# Reviewing a minibinder against a Salinibacter ruber XRE-family regulator

The starting design is a 94-residue minibinder that meets its target through β-strands and loops. The target is a transcriptional regulator with an XRE-family helix-turn-helix domain from Salinibacter ruber, and the sequence shown may be just one domain of it.

Target: MTKSDLADRVREVRTEQGLTQQEVADRLGKTIQAVSKAENYTPKDGMTGFRITILEELTGEEVRGPLYEMD

Starting design: MIKVNVEISEDTEVVAGFYTDGDVLFYSSIYFENGKIEAILVIDPDVSEEMRKKAEKLFELVSKKLKELGAKTLEELYENAKKLSEKAEKILNN

Predicted complex (target, then binder):
């Protein structure tokens, strides 16, 4: 799984659950733009940990496996 | 109605998010790189072409002004970005 794939997965899980970015932000105690950043990959954005946190919170499952910089 | 929120993220950058109905339309990250102010714009893929053009135009004006004003610290950059983003918010809602 690439880091870009991880960002796409965050958006997919959130939208599949019918949640707004604000609702995710409120649940995690973060800002709405932080959630938007997590869903929109940019190189070296430092968001990998937060993307994992969102996924684990929304799915209840542990994120496993290596992550690669490649798109 | 479009709202804006501006914050310092990770003590490294200023992030201004423009949102409506609980979802971000676009955001900008503004930071120091090699002693210079740099900015990027990220637009939600689902916004209208009209909104995309507005976001791009406002981003160009705001980023140019931020670079003209300059800043020595992230806190100064934040204060300048917040003031300009509040003006952009008013423009977007007119």
């Amino acid at each position: 799984m690439t880091k870009s794939d991880l960002a796409d997965r965050v958006r997919e899980v959130r939208t599949e659950q019918g949640l707004t970015q604000q609702e995710v932000a409120d649940r995690l105690g973060k800002t709405i733009q932080a959630v938007s950043k997590a869903e929109n990959y940019t190189p070296k954005d430092g968001m990998t940990g937060f993307r994992i946190t969102i996924l684990e919170e929304l799915t209840g499952e542990e994120v496993r496996g290596p992550l690669y910089e490649m798109d | 109605m479009i709202k804006v929120n501006v914050e310092i993220s990770e003590d490294t950058e200023v992030v201004a998010g423009f949102y409506t109905d609980g979802d971000v339309l676009f955001y900008s990250s503004i930071y120091f790189e090699n002693g210079k102010i740099e900015a990027i714009l990220v637009i939600d893929p689902d916004v209208s072409e009209e909104m995309r053009k507005k976001a791009e135009k406002l981003f160009e004006l705001v980023s140019k002004k931020l670079k003209e004003l300059g800043a020595k610290t992230l806190e100064e950059l934040y204060e300048n970005a917040k003031k300009l983003s509040e003006k952009a918010e008013k423009i977007l809602n007119n």

Much of the binder's sheet lies along the target helix bearing I32, Q33, S36 and K37. Binder N5 and the backbone of V15 hydrogen-bond to target Q33, while binder Y19, V24 and Y27 cover the neighboring surface. Binder G22, D23 and V24 hydrogen-bond to the target around Q21 and Q22. Salt bridges join binder E13, D23 and D44 to target K37, R14 and R11, respectively.

All structures here are computed, and each effect on binding comes from a calculated interface score, with no experiment behind it. Every design makes one replacement in the binder of the running best and is compared with it.

## The sheet against the target's T31 to S36 stretch

V24->S is predicted to impair binding severely. On the binder's third strand, valine rests against target I32 and S36 while its backbone hydrogen-bonds to target Q21. With serine, the binder has no reliably modelled position on the target. A small polar side chain is probably a poor substitute for the nonpolar bulk that meets I32.

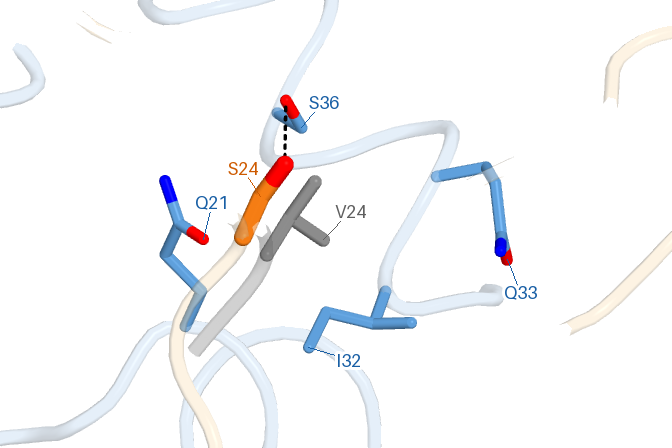
V24->S beside target Q21, I32, Q33 and S36, with the old side chain in gray, the new one in orange and target residues in blue. Dashes in these pictures mark polar contacts in a single prediction; only those that persist from model to model count as bonds in the text.

E7->V, on the first strand, is inferior by the score. The glutamate hydrogen-bonds to target T31 and lies against both T31 and Q33, whereas valine only grazes them. This polar patch seems poorly served by a side chain with neither a charge nor a hydrogen-bonding group.

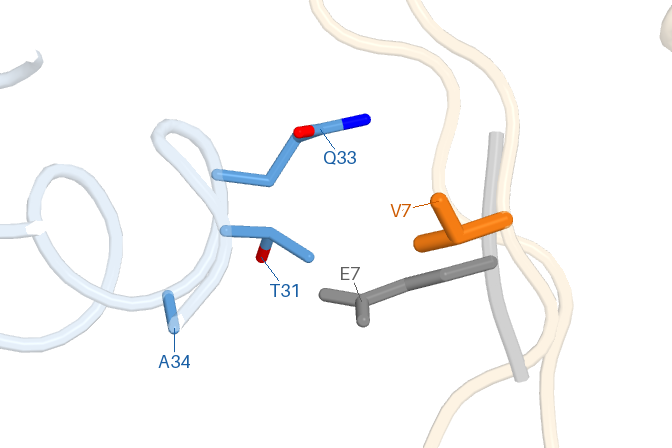
E7->V with target T31, Q33 and A34.

## The loop and third strand near target Q21

For G22->P, the predicted effect is strongly negative. The glycine sits in the loop before the third strand, where its backbone hydrogen-bonds to the backbone of target Q21 and Q22. The proline version yields no dependable model of the complex. Proline lacks an amide hydrogen and restricts the backbone, and either property could upset such close pairing.

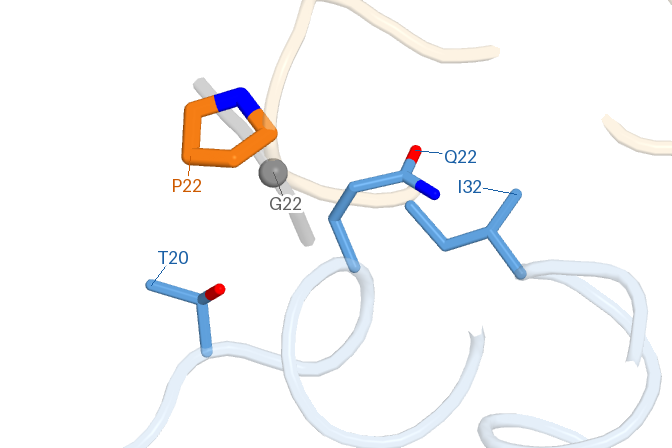
G22->P with target T20, Q22 and I32.

D23->E is predicted to improve binding and becomes the running best. At the start of the third strand, aspartate forms a salt bridge with target R14, touches T20 and hydrogen-bonds to the backbone of Q21. Glutamate keeps all of this and also settles against Q21. Its extra methylene plausibly adds contact surface while leaving the carboxylate within reach of the arginine.

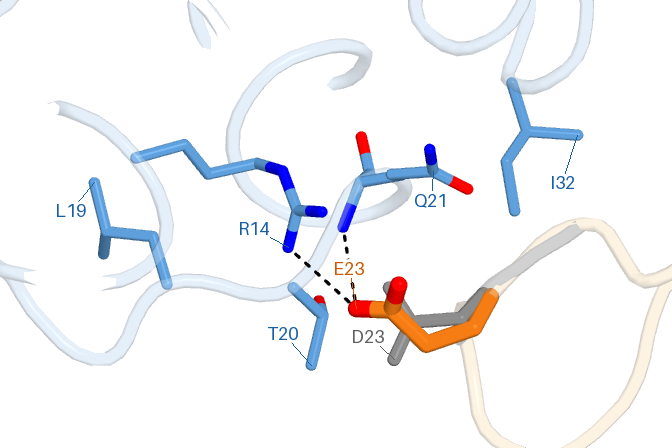
D23->E with target R14, L19, T20, Q21 and I32.

## The first strand at target T31 and Q33

E7->D is superior by the score, so it joins E23 in the running best. In the preceding model, binder E7 hydrogen-bonds to target T31 and Q33 and lies against both. Aspartate keeps the bond to Q33 and the contact with T31, but gives up the rest. The contacts alone do not explain the gain. A shorter acid may simply hold its position with less loss of flexibility.

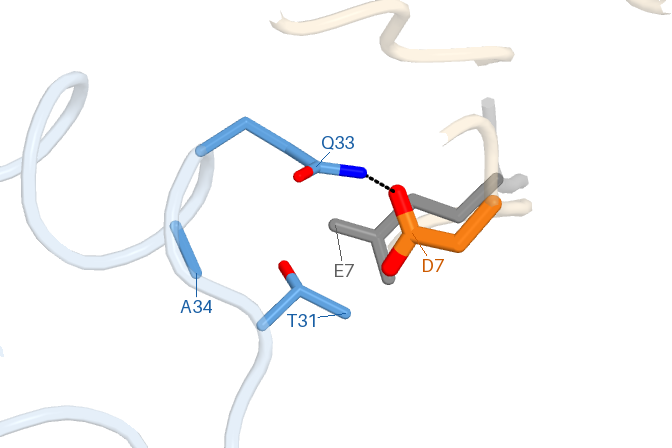
E7->D with target T31, Q33 and A34.

## The glycine loop and the target's S36 to T42 stretch

G22->Q is predicted to be very harmful. The backbone hydrogen bonds that glycine makes to target Q21 and Q22 survive, and the new side chain touches target T20 and Q22. Next door, however, binder E23 loses its contact with T20 and its hydrogen bond to the Q21 backbone. Making room for a side chain appears to disturb the neighboring residue's fit.

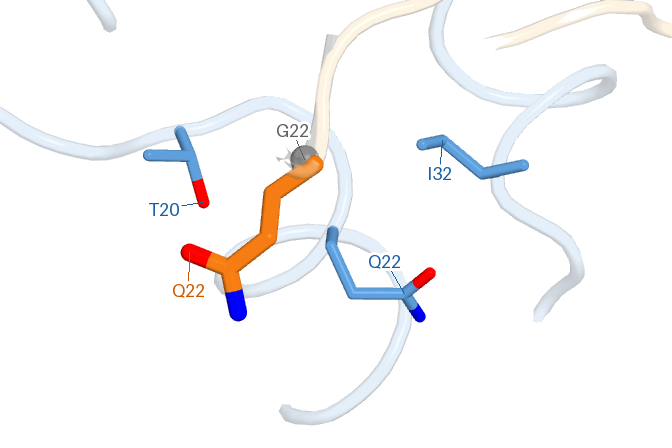
G22->Q with target T20, Q22 and I32.

The predicted effect of V42->F, on the fourth strand, is negative. Valine sits against N40 in a target loop, while phenylalanine only brushes target N40 and T42. The larger side chain gains no close contact, which suggests that this polar loop offers no pocket for the ring.

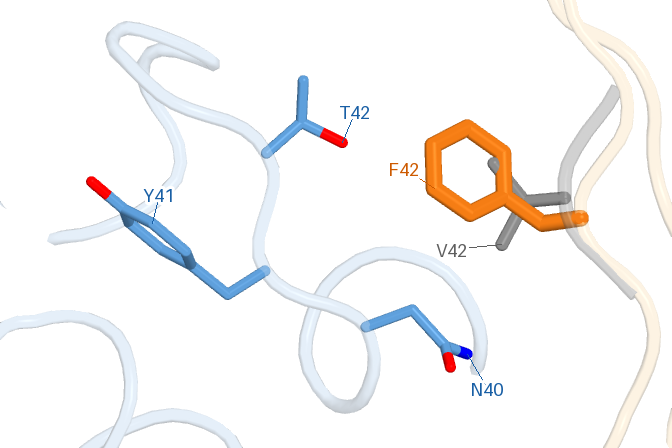
V42->F with target N40, Y41 and T42.

G22->I is far inferior by the score. Where glycine pairs with the target backbone at Q21 and Q22, isoleucine leaves the placement of the whole binder uncertain. A β-branched residue puts bulk right beside the main chain, and this loop probably cannot accommodate it.

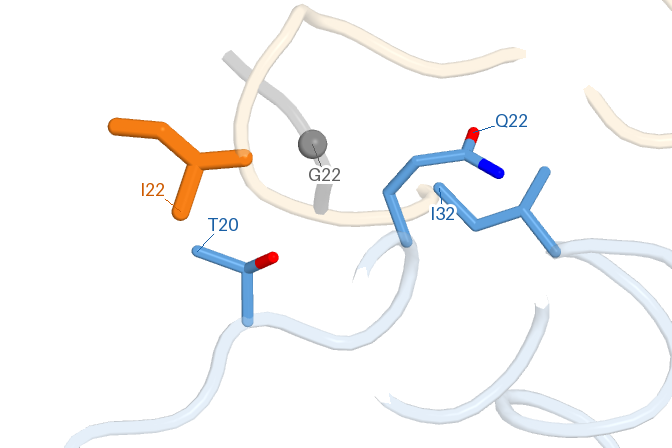
G22->I with target T20, Q22 and I32.

Y27->W is predicted to impair binding. The tyrosine, on the third strand, lies across target S36 and K37. Tryptophan stays against K37 but trades the close packing with S36 for a hydrogen bond. The smaller ring may fit this helix surface better, and a new bond to an exposed hydroxyl can be worth little when water already satisfies it.

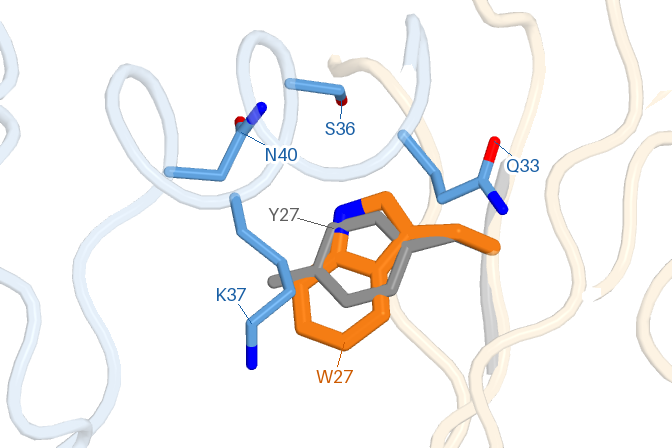
Y27->W with target Q33, S36, K37 and N40.

## Around target R14, T20 and Q21

G22->P, now made with binder D7 and E23 in place, again has a strongly negative predicted effect. Glycine's backbone bonds to target Q21 and Q22 give way to a complex that cannot be modelled with confidence. The same result in both backgrounds points to a local conflict between proline and the loop.

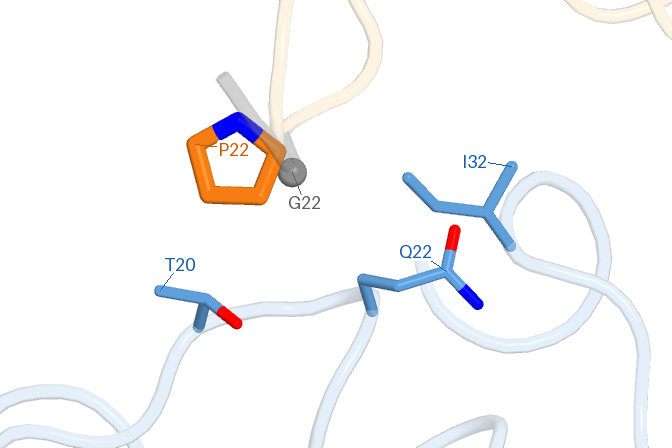
G22->P with target T20, Q22 and I32.

E23->R is inferior by the score. Glutamate's salt bridge to target R14, its hydrogen bond to the Q21 backbone and its close fit against T20 and Q21 all disappear. Arginine makes only glancing contact with target Q21 and I32. The reversed charge likely turns attraction to R14 into repulsion, consistent with both acids faring better here.

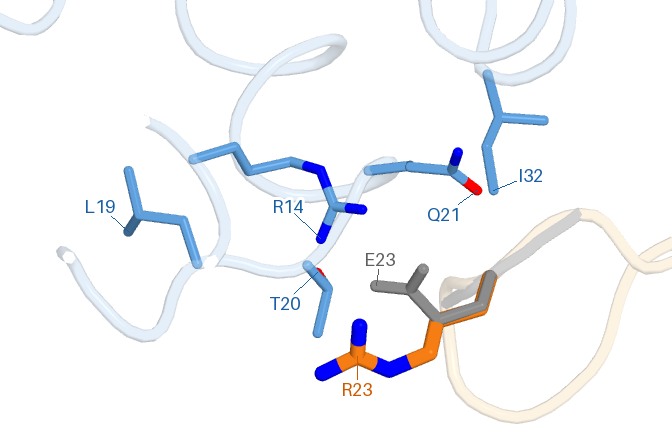
E23->R with target R14, L19, T20, Q21 and I32.

G22->V is predicted to impair binding greatly. Valine touches target T20 and retains glycine's backbone bond to Q21, but loses the one to target Q22. Binder E23 also lets go of T20 and the Q21 backbone, just as it does beside glutamine. Polar and nonpolar replacements both fare badly, so the loop probably depends on glycine's small size or its unusual range of backbone angles.

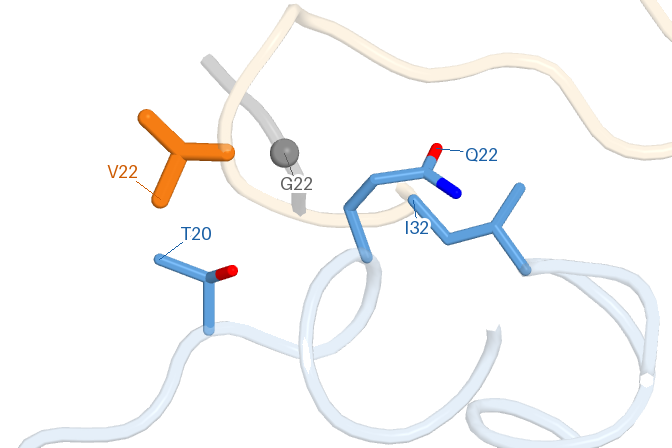
G22->V with target T20, Q22 and I32.

## The first strand and the binder's second helix

By the score, D7->Q is much inferior to the running best. Glutamine keeps aspartate's contact with target T31 and its hydrogen bond to Q33, and even adds a bond to T31, so the contacts do not account for the drop. Both acids outperform the neutral residues tried at this position. Negative charge may therefore matter, although no salt bridge appears here.

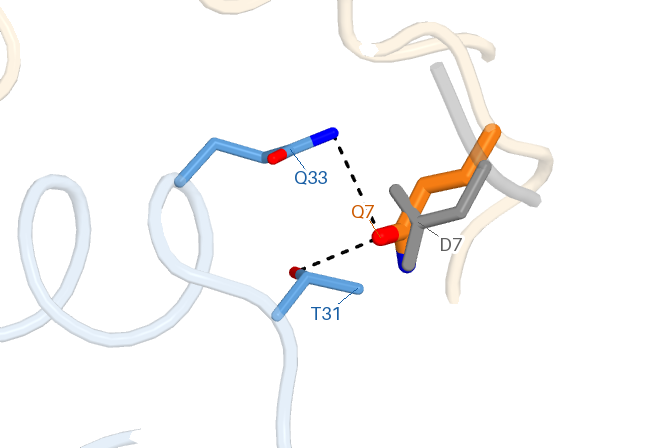
D7->Q with target T31 and Q33.

E89->R is predicted to be harmless, with no clear benefit either, and is not carried forward. The position lies in the binder's second helix, and neither side chain makes lasting contact with the target. That probably explains why a charge reversal is tolerated here but costly at binder position 23.

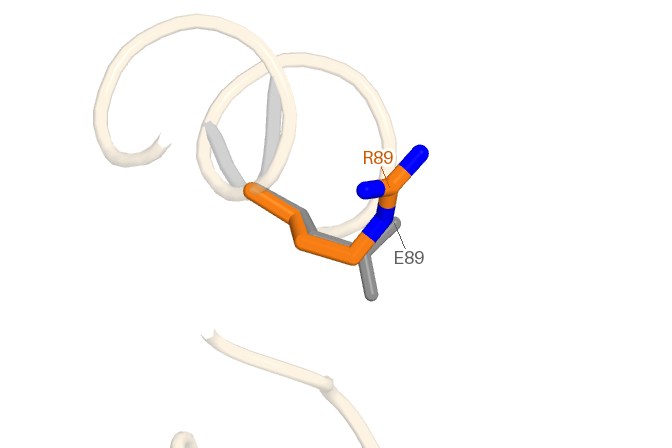
E89->R, with no target residue close enough to be drawn.

## The sheet at target I32, S36 and K37

V24->I has a negative predicted effect. Isoleucine keeps valine's backbone bond to target Q21 and its contacts with I32 and S36, and it also reaches Q33. Elsewhere, binder V15 gains contact with target K37. These additions do not explain the loss, though the extra carbon may crowd a space that valine already fills.

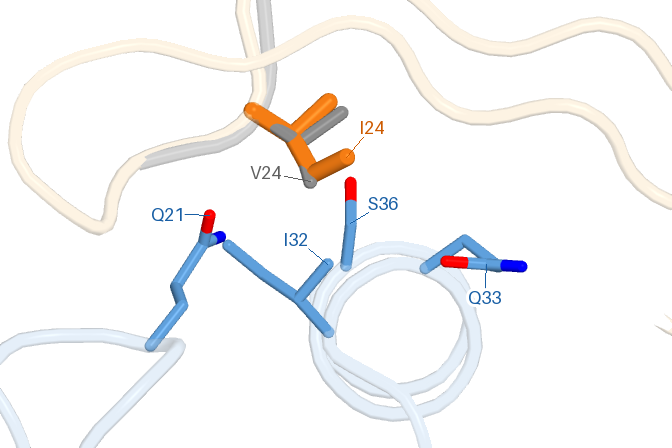
V24->I with target Q21, I32, Q33 and S36.

E13->D, on the second strand, leaves predicted binding about the same, and the running best keeps glutamate. Either acid forms a salt bridge with target K37. With aspartate, binder S9 gains a hydrogen bond to K37, binder D7 moves against target Q33 and binder I40 touches target T42, while binder V15 loses its backbone bond to Q33. These shifts may cancel, and the flexible lysine seems able to meet either side chain.

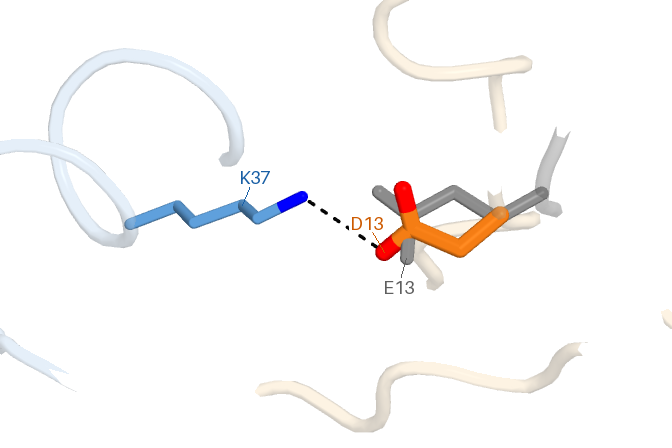
E13->D with target K37.

V24->A is predicted to be highly harmful. Alanine preserves the backbone bond to target Q21 but loses valine's contacts with I32 and S36. Binder E23 also loses its close packing with Q21, and a new contact between binder P45 and target R11 does not compensate. Taken with serine and isoleucine, this suggests a site matched to valine's size, where too little bulk costs more than a little too much.

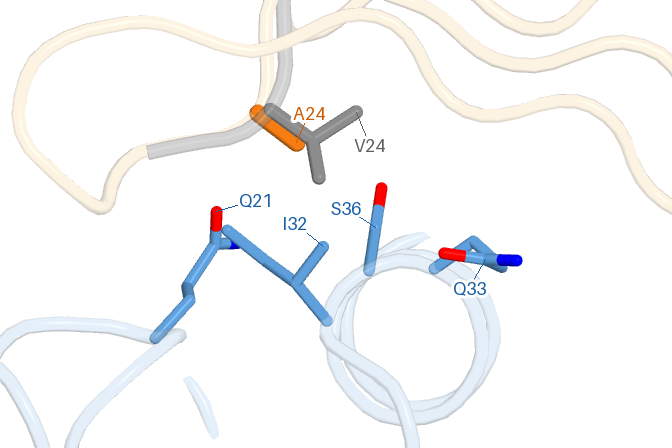
V24->A with target Q21, I32, Q33 and S36.

## What this target wants from a binder

The best design overall carries E7->D/D23->E. It is far superior to the starting design by the score, and its interface is modelled with confidence.

Final design: MIKVNVDISEDTEVVAGFYTDGEVLFYSSIYFENGKIEAILVIDPDVSEEMRKKAEKLFELVSKKLKELGAKTLEELYENAKKLSEKAEKILNN

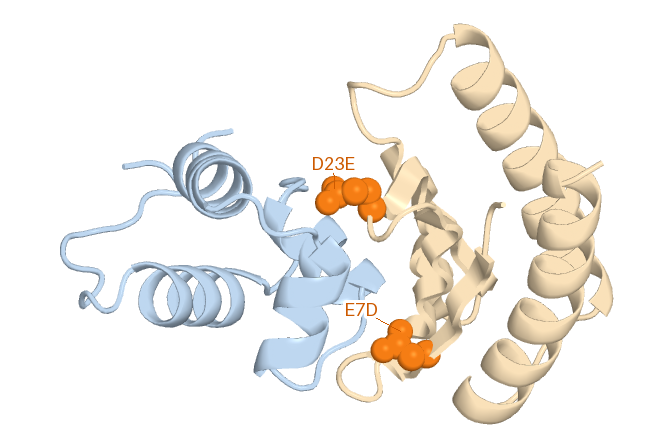
The whole final complex, with the target in pale blue, the binder in pale orange and the side chains that differ from the start as orange spheres.

The predictions favor an interface built around binder positions 22 to 24. They call for glycine at 22 to pair with the target backbone at Q21 and Q22, glutamate at 23 to reach target R14, and valine at 24 to fit against target I32 and S36. Beside target T31 and Q33, they favor an acid at binder position 7, preferably aspartate. Either acid serves at binder position 13, opposite target K37.

Binder Y27 and V42 are preferred to the larger aromatic replacements tried. Binder N5 and V15 at target Q33, Y19 at target I32 and D44 at target R11 complete the modelled interface, but none is varied, so their individual importance is unknown.

The predictions argue against replacing binder G22, placing a positive charge opposite target R14, neutralizing binder position 7, and shrinking or enlarging binder V24. Added contacts alone are a poor guide on this surface, where the favored side chains appear to match the local charge and space without displacing their neighbors.